Student: One residue stands out on this target: an arginine in a strand, with other arginines close by, so that patch must be strongly positive. The target is a MoaD/ThiS family protein from the Terrabacteria group, of the kind known as small sulfur carriers. Its sequence is: MQVRVRLVAGLSQLAGRPRLELRLEDGATVDDLLRQLGDAHPTLKPGLPSALPVVAGSHARRDQPLHDGDEVSLLSPVAGGAGPTEGGHEWR
The binder is an antibody Fv, with heavy-chain residues marked H: and light-chain residues marked L:. The starting sequences are: VH: QVHLVQSGSELKKPGASVKVSCKASGYPIKKKLTKWVRQAPGQGLEWMGWIFGGIGRLAYAQGFTGRFVFSLDTSVDTAFLEISSLKTEDTGIYYCATILRKIRDPRRNRSENKYVWGRGTLVTVSS VL: QSVLTQPPSASGTPGQSVNISCSGSSSNIEDYDIYWYQQLPGTAPKLLIYRNNQHQSGVPDRFSGSKSDTSASLAISGLRSEDEADYYCATEPNAFSPTLFGGGTKLTVL

Here is the predicted structure of the unmutated complex.
């Protein structure tokens, strides 16, 4: 299956591009994606354990299965909310 | 079924504040991001930013970093947009939106995104 | 940083085909998928085309999308009066990257 990875902020900088495509085995999980991504792009590897995966606007579990055509957004803990705006917000 | 219910129209004077609500129906609002979009009268759509309770983060588009505040009340599954020190150029329709993931073809195990928009809240700022 | 540019208006007669263009720099559109929205007067935007050329459910086949490295196009064949609306291109609706909308194109069906 084909899955697209969106790298946000600092992860995009480390990879030198904002988006990657990966071919995964059918039934692969988010954890499988992260492992394969780190193997293919070693500069990302230190940031991947703390990366926050989001699929279709929802926080994805690492054991969550992926589907063909999914896009996984990966946020860096350092620069995720720091685009053109301030990051981090508390809510009630 | 998932939908977003926005608060009614607002008429304000310059210098006042307004708080627009966006109630999530059919899901806990903290489990999905909420994005905000503005449309001035006769103008195009402007992305304002997003808030996501499940990861404790938000972001504002350039130009919306000062007087615009996103917040959530997860006890009533409602997102809020507050605009302070209102200006006449803040007049417009304010939409909230979210994304659904649908499995379009079970035999091919293929997914698609469905985009859900609120009906919009008209905010009018005039003296 | 880069702006999506659309013509401010387009027109056609019933039964004709029209194309609405959407352009930007290679860094803004080459790396992003383009989405197309229809906005009928007084309504919220409705997604027509996602990921450059994929139909949202319920969208007629006479709407089609295409993309090159620096530009995208929405084609509407067999124009009908009900197609009169504003049309917006947008970058992929990634929750965490800025969504850039084009300025919109007002389509008139004469």
């Amino acid at each position: 299956m084909q899955v697209r990875v969106r790298l946000v902020a600092g992860l995009s900088q480390l990879a030198g591009r904002p988006r990657l495509e990966l071919r995964l085995e059918d039934g692969a999980t988010v954890d499988d994606l992260l492992r394969q991504l780190g193997d293919a792009h070693p500069t990302l590897k230190p940031g991947l354990p703390s990366a926050l995966p989001v699929v279709a606007g929802s926080h994805a579990r690492r054991d969550q299965p992926l589907h063909d055509g999914d896009e996984v957004s990966l946020l860096s803990p350092v620069a995720g909310g720091a685009g053109p705006t301030e990051g981090g917000h508390e809510w009630r | 079924q998932v939908h977003l219910v926005q608060s009614g129209s607002e008429l304000k004077k310059p210098g006042a504040s307004v708080k627009v609500s966006c109630k999530a129906s059919g899901y806990p609002i903290k489990k999905k991001l909420t994005k905000w979009v503005r449309q001035a009268p006769g103008q195009g759509l402007e992305w304002m930013g997003w808030i996501f309770g499940g990861i404790g983060r938000l972001a504002y588009a350039q130009g919306f970093t000062g007087r615009f505040v996103f917040s959530l009340d997860t006890s009533v599954d409602t997102a809020f947009l507050e605009i302070s020190s209102l200006k006449t150029e803040d007049t417009g329709i304010y939409y909230c939106a979210t994304i659904l993931r649908k499995i379009r073809d079970p035999r091919r195990n293929r997914s698609e995104n469905k985009y859900v928009w609120g009906r919009g809240t008209l905010v009018t700022v005039s003296s | 940083q880069s702006v999506l540019t659309q013509p401010p208006s387009a027109s056609g007669t019933p039964g004709q085909s029209v194309n609405i263009s959407c352009s930007g720099s290679s860094s803004n559109i080459e790396d992003y998928d383009i989405y197309w929205y229809q906005q009928l007067p007084g309504t919220a935007p409705k997604l027509l085309i996602y990921r450059n050329n994929q139909h949202q459910s319920g969208v007629p086949d006479r709407f089609s999308g295409s993309k090159s490295d620096t530009s995208a196009s929405l084609a509407i064949s067999g124009l009908r009066s009900e197609d009169e609306a504003d049309y917006y291109c947008a970058t992929e609706p990634n929750a965490f990257s800025p969504t850039l909308f084009g300025g919109g194109t007002k389509l008139t069906v004469l």

Tutor: That arginine is the target's Arg6, with Arg4 and Arg19 as its neighbours. In the starting pose the light chain faces this patch, while the heavy chain covers two target loops, one around Ala56 to His59 and the other around His67 to Asp70. Numbering simply runs along each chain. Nobody has made or tested any of these antibodies: the structures and the outcomes alike are computed, and whether any of them really binds is unknown.

Student: Start in CDR-H3. How would H:Arg101Val, a long positive side chain swapped for a short greasy one, change the interaction with the target?

Tutor: It is predicted to weaken it, so the parent sequence stays as it is. H:Arg101 forms a salt bridge with the target's Asp70, hydrogen-bonds to His67 and lies against Val55 and Ala56. With valine, the model no longer places the residue with confidence. A likely reason is that valine has no charge to offer Asp70.

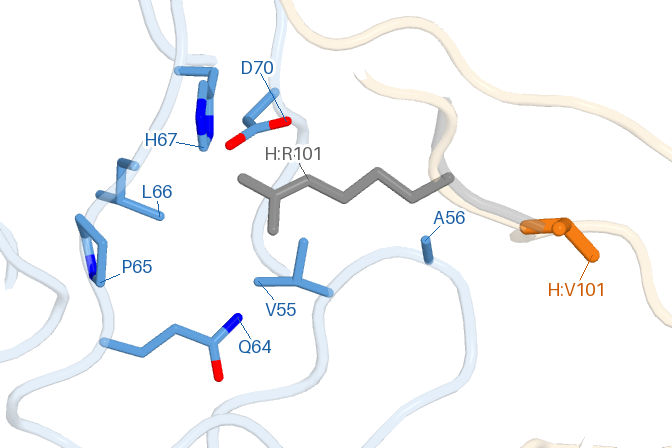
Close-up of H:Arg101Val laid onto the earlier design's pose, with the old side chain gray, the new one orange and target residues including Val55, Ala56, His67 and Asp70 blue. The close-ups each come from a single predicted structure, whose polar contacts are dashed; the text goes by what most predictions agree on, which may be fewer bonds.

Student: Now CDR-H1. Following H:Lys31Glu, a full reversal of charge, how does the binder compare with the parent sequence?

Tutor: It is predicted to bind comparably, and the substitution is not kept. H:Lys31 meets the target's Ser58 through a backbone hydrogen bond, and H:Glu31 makes the same one. Since the side chain isn't part of that bond, its charge probably matters little here. A contact between H:Leu72 and the target's Trp91 disappears, without a visible cost.

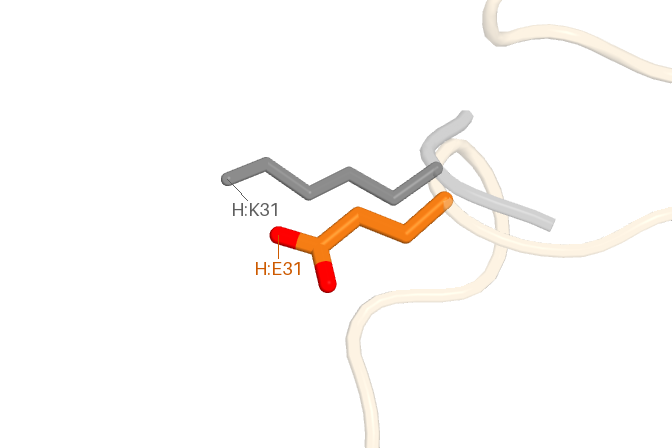
Close-up of H:Lys31Glu; no target residue is close enough to be drawn.

Student: On to CDR-L1. Assuming the L:Tyr32Gly variant were built, would it beat the parent sequence? It removes a whole aromatic side chain.

Tutor: Most likely, yes, according to the prediction, so it becomes the new parent sequence. L:Tyr32 only brushes the target's Arg6, Pro18 and Arg19. L:Gly32 makes a backbone hydrogen bond to Arg19, and the whole pose shifts. L:Asp33 gives up its salt bridge with Arg4, keeps Arg19 and gains Arg6, while L:Arg51 now pairs with Glu71. Some heavy-chain contacts near Ala56 and Gly57 are lost. Perhaps losing a bulky ring that did little lets the chains settle differently.

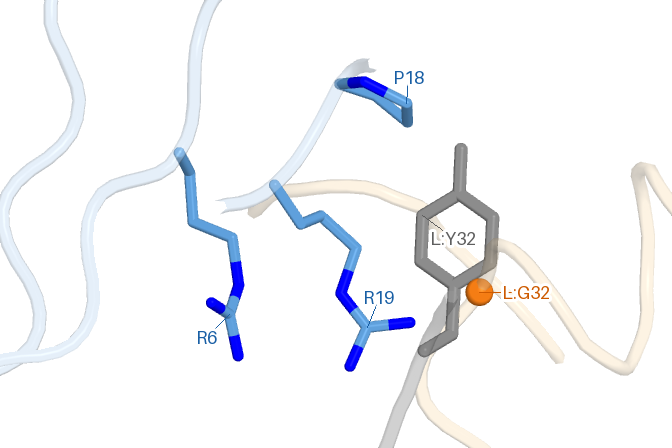
Close-up of L:Tyr32Gly with the target's Arg6, Pro18 and Arg19.

Student: With that glycine in place, back to CDR-H3. Is complex formation favoured or disfavoured by H:Ile103Ala + H:Asn109His?

Tutor: Neither; the prediction leaves it about where it was, and the pair is not carried forward. H:Ile103 rests on the target's His67, and the smaller alanine has no steady contact. H:Asn109 also touches His67, a contact H:His109 lacks, but the backbone pairing with Asp68 survives. That surviving pairing may be what holds this stretch in place, though the two substitutions can't be judged separately.

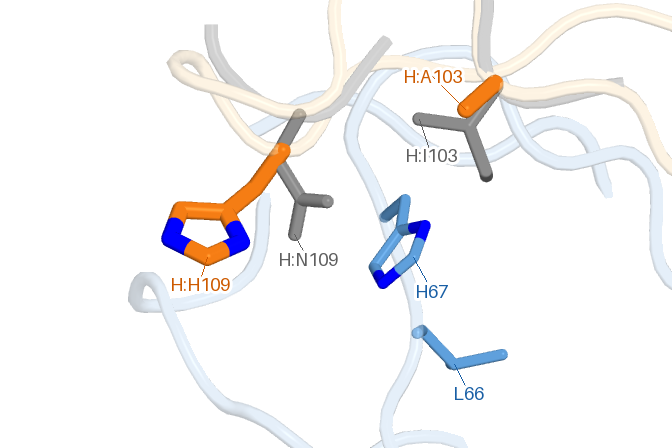
Close-up of H:Ile103Ala + H:Asn109His with the target's Leu66 and His67.

Student: Would ordering H:Arg57Tyr + L:Pro98Asp give me a better binder than I have now? One is in CDR-H2, the other in CDR-L3.

Tutor: No, a worse one by prediction, so the parent sequence stands. H:Arg57 hydrogen-bonds to the target's backbone at Ser76 and Pro77; H:Tyr57 lies against Leu52, Leu75 and Trp91 instead. L:Pro98 sits on Pro84, and L:Asp98 finds no steady partner. A charged aspartate is a poor replacement for proline against a nonpolar neighbour, which may contribute, but nothing here separates its effect from the tyrosine's.

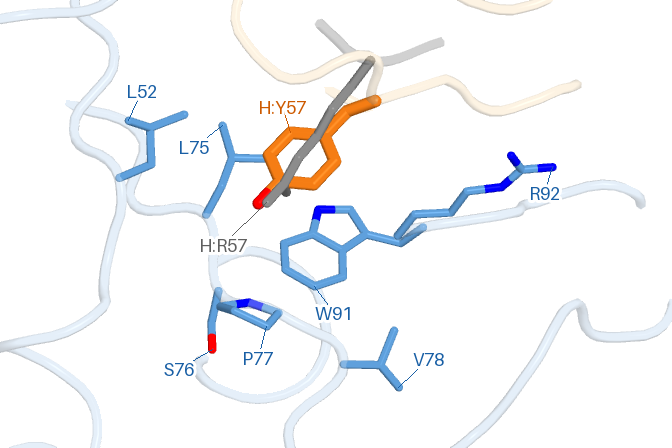
Close-up of H:Arg57Tyr, from the variant that also carries L:Pro98Asp, with target residues including Leu52, Leu75, Ser76, Pro77 and Trp91.

Student: Next door in CDR-H2, how would H:Gly56Lys change the interaction with the target? That puts a long, charged chain where there was none.

Tutor: It likely wouldn't change it, so the glycine stays. H:Gly56 is only just within reach of the target's Trp91. H:Lys56 lies against that tryptophan and pairs with its backbone, and H:Trp50 and H:Arg57 pick up contacts at Gly87 and Gly88. The contacts alone don't explain why these additions bring no predicted gain.

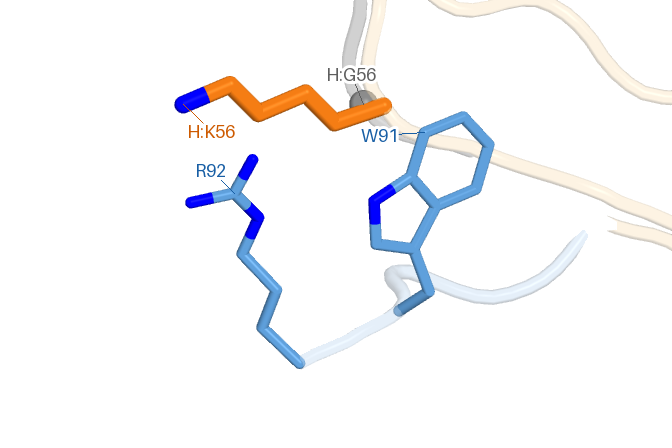
Close-up of H:Gly56Lys with the target's Trp91 and Arg92.

Student: Following L:Asp31Trp in CDR-L1, a small acid swapped for the largest aromatic, how does the binder compare with the parent sequence?

Tutor: It is predicted to bind worse, and the aspartate is kept. Both residues make the same backbone hydrogen bond to the target's Arg19, so that contact isn't the difference. What goes is a negative charge beside a positive patch, and a bulky neutral group takes its place; that is a plausible cause, not a proven one.

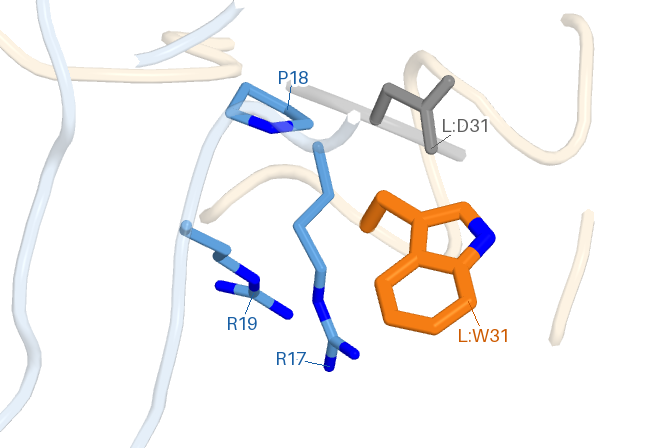
Close-up of L:Asp31Trp with the target's Arg17, Pro18 and Arg19.

Student: Two positions along, assuming L:Asp33Thr were built, would it beat the parent sequence? The size is similar, but the charge is gone.

Tutor: Probably not; it is predicted to fall far short, and it is dropped. L:Asp33 forms salt bridges with the target's Arg6 and Arg19, despite having the like-charged Glu71 nearby. With threonine the model can't settle on a trustworthy placement. An uncharged side chain can't form those salt bridges, which probably accounts for much of the loss.

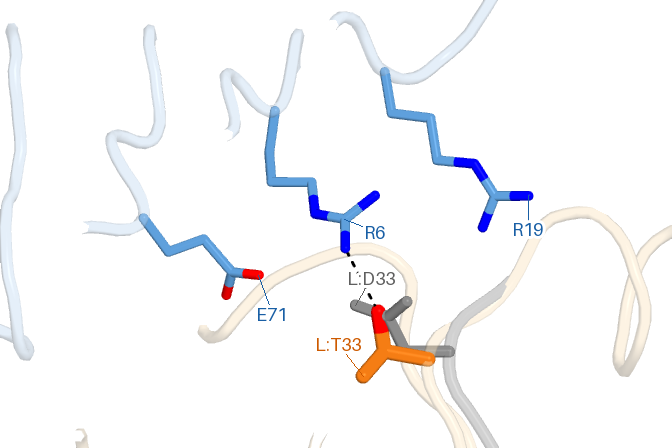
Close-up of L:Asp33Thr with the target's Arg6, Arg19 and Glu71.

Student: Perhaps threonine's extra methyl is the trouble. Is complex formation favoured or disfavoured by L:Asp33Ser, which is smaller?

Tutor: Disfavoured, again by a large predicted margin, so L:Asp33 remains. The same salt bridges to Arg6 and Arg19 are at stake, and again the model gives no placement to rely on. Serine lacks the methyl and fares no better, which points to the missing charge rather than the shape.

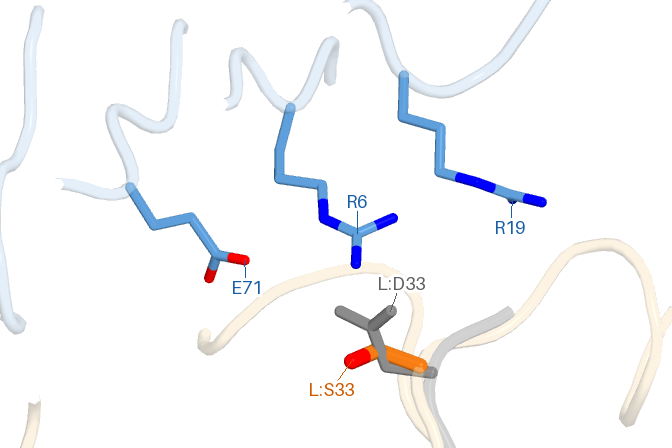
Close-up of L:Asp33Ser with the target's Arg6, Arg19 and Glu71.

Student: Would ordering H:Asn113Asp give me a better binder than I have now? In CDR-H3 that adds a negative charge at almost no change in size.

Tutor: No, a worse binder, the prediction says, and the asparagine stays. H:Asn113 grazes the target's Ala56 and Glu71, while H:Asp113 has no steady contact. Nearby, H:Arg101 loses its hold on Val55, Ala56 and His67. Placing an acid near the target's own Glu71 probably causes repulsion.

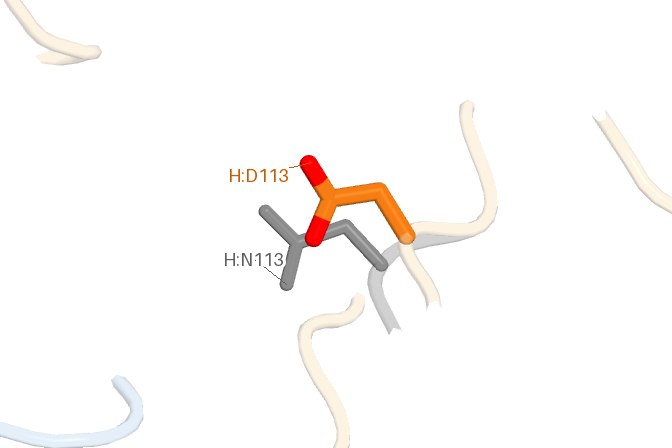
Close-up of H:Asn113Asp, with the old binder laid onto the new pose; no target residue is close enough to be drawn.

Student: A gentler one in CDR-H2: how would H:Gly54Ala, a single added methyl, change the interaction with the target?

Tutor: It likely wouldn't change it, by prediction, so the parent sequence is unchanged. Glycine and alanine alike make only a glancing contact with the target's His59. A methyl group is a small addition at a spot that carries little of the interface.

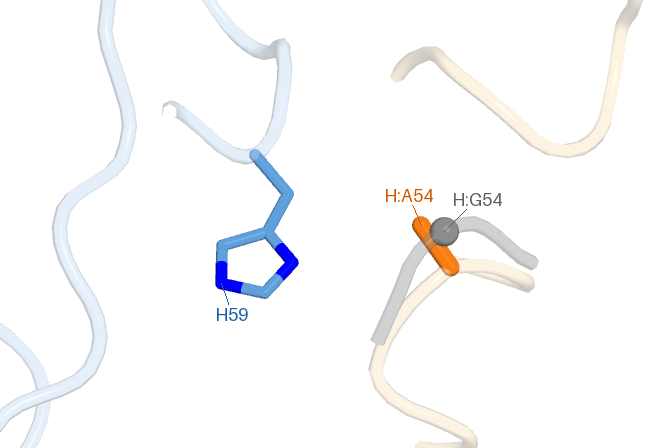
Close-up of H:Gly54Ala with the target's His59.

Student: Following H:Leu33Gly in CDR-H1, which strips away a greasy side chain, how does the binder compare with the parent sequence?

Tutor: It is predicted to bind worse, and the leucine is retained. The backbone pairing with the target's Gly57 is present either way. The pose shifts, however, and L:Arg51 loses its salt bridge with Glu71, while L:Asp33 gains one with Arg4. Losing the leucine's nonpolar bulk may unsettle how the binder sits, but the contacts show the shift more clearly than its cause.

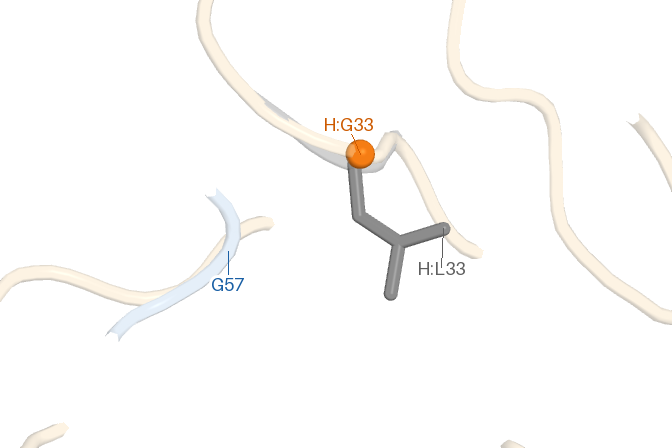
Close-up of H:Leu33Gly with the target's Gly57.

Student: Assuming H:Ser111His in CDR-H3 were built, would it beat the parent sequence? It replaces a small polar residue with a ring.

Tutor: Probably not; the prediction has it falling short, so serine stays. H:Ser111 pairs with the backbone of the target's Asp68 and also hydrogen-bonds to Asp70. H:His111 keeps the Asp68 pairing and touches His67, but loses Asp70. The larger ring probably fits less well where a small hydroxyl did.

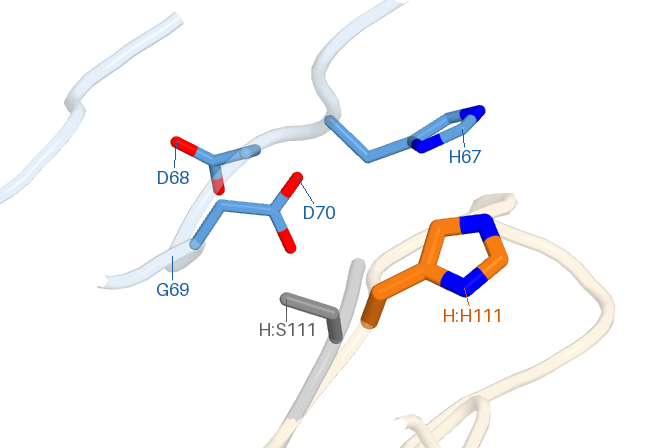
Close-up of H:Ser111His with the target's His67, Asp68, Gly69 and Asp70.

Student: Is complex formation favoured or disfavoured by H:Ile103Leu + H:Arg110Lys? Both look like conservative swaps within CDR-H3.

Tutor: Favoured, by prediction, and the pair joins the parent sequence. H:Leu103 still rests on the target's His67, and H:Lys110 still forms the salt bridge with Asp68 that arginine made. Greasy stays greasy and positive stays positive, which fits the contacts being kept but doesn't explain the gain. Elsewhere, H:Lys31 now pairs with His59 and H:Leu33 touches Gly57, while H:Phe52 and H:Ile55 each lose a contact. Neither substitution can claim the credit alone.

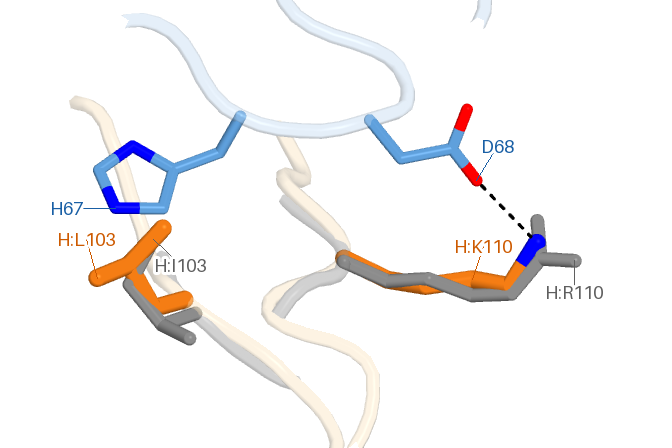
Close-up of H:Ile103Leu + H:Arg110Lys with the target's His67 and Asp68.

Student: Building on that pair, would ordering H:Lys32Asn give me a better binder than I have now? It shortens a CDR-H1 side chain and removes its charge.

Tutor: Yes, a better binder by prediction, so it is carried forward. H:Lys32 lies against the target's Ser58; H:Asn32 does too, and adds a hydrogen bond to it. H:Ile99 also pairs with the backbone of Gly57, and H:Ser111 gains hydrogen bonds to the backbone of Asp68 and Asp70, though a few packing contacts thin out. A short, neutral, polar side chain plausibly suits a serine better than a long charged one.

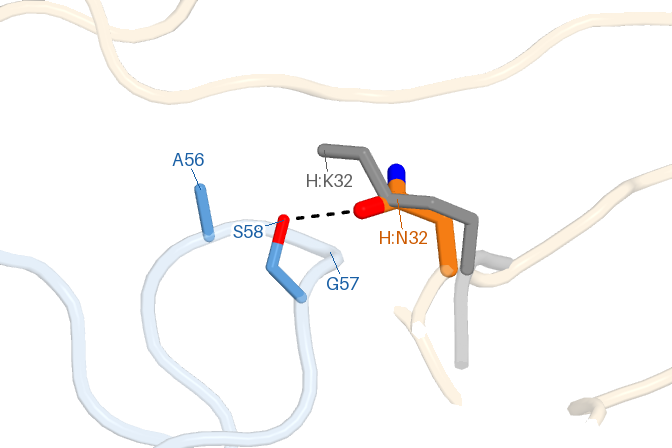
Close-up of H:Lys32Asn with the target's Ala56, Gly57 and Ser58.

Student: So which design comes out on top?

Tutor: The one just reached, with L:Tyr32Gly + H:Ile103Leu + H:Arg110Lys + H:Lys32Asn. It is predicted to bind far better than the starting design. Its sequences are: VH: QVHLVQSGSELKKPGASVKVSCKASGYPIKKNLTKWVRQAPGQGLEWMGWIFGGIGRLAYAQGFTGRFVFSLDTSVDTAFLEISSLKTEDTGIYYCATILRKLRDPRRNKSENKYVWGRGTLVTVSS VL: QSVLTQPPSASGTPGQSVNISCSGSSSNIEDGDIYWYQQLPGTAPKLLIYRNNQHQSGVPDRFSGSKSDTSASLAISGLRSEDEADYYCATEPNAFSPTLFGGGTKLTVL

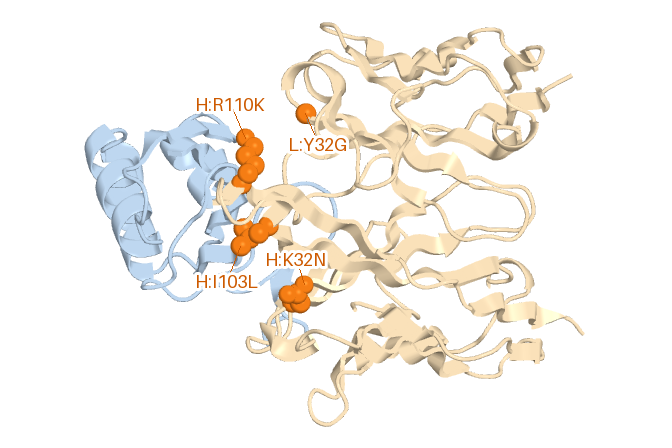
The whole final complex, with the target pale blue, the binder pale orange and the side chains that differ from the start shown as orange spheres.

Student: What does this target want from a binder, then?

Tutor: Above all, the predictions favor a negative charge facing the arginine patch. L:Asp33 carries that role against Arg6 and Arg19, and neither neutral replacement holds up. L:Asp31 is also best left alone, at least against tryptophan, while L:32 does better with glycine than with a tyrosine that adds bulk and little contact.

On the loop from His67 to Asp70, the acids call for positive partners: H:Arg101 for Asp70, and arginine or lysine at H:110 for Asp68. H:Ser111 should stay small and polar. Leucine is a reasonable choice at H:103, but its benefit was only seen together with H:Arg110Lys, and alanine there, alongside H:Asn109His, came out even.

Around Ala56 to His59, the predictions favor a short polar side chain at H:32 and a greasy one, leucine, at H:33. Avoid adding an acid at H:113, close to Glu71. H:Arg57 and L:Pro98 are safer kept, although they were only changed together, so either could be the sensitive one.

H:31, H:54 and H:56 look tolerant in the single substitution tried at each, so they offer little leverage. L:Phe96, set among Val8, Val54 and Leu75, looks like a sound greasy anchor, but no variant tests it.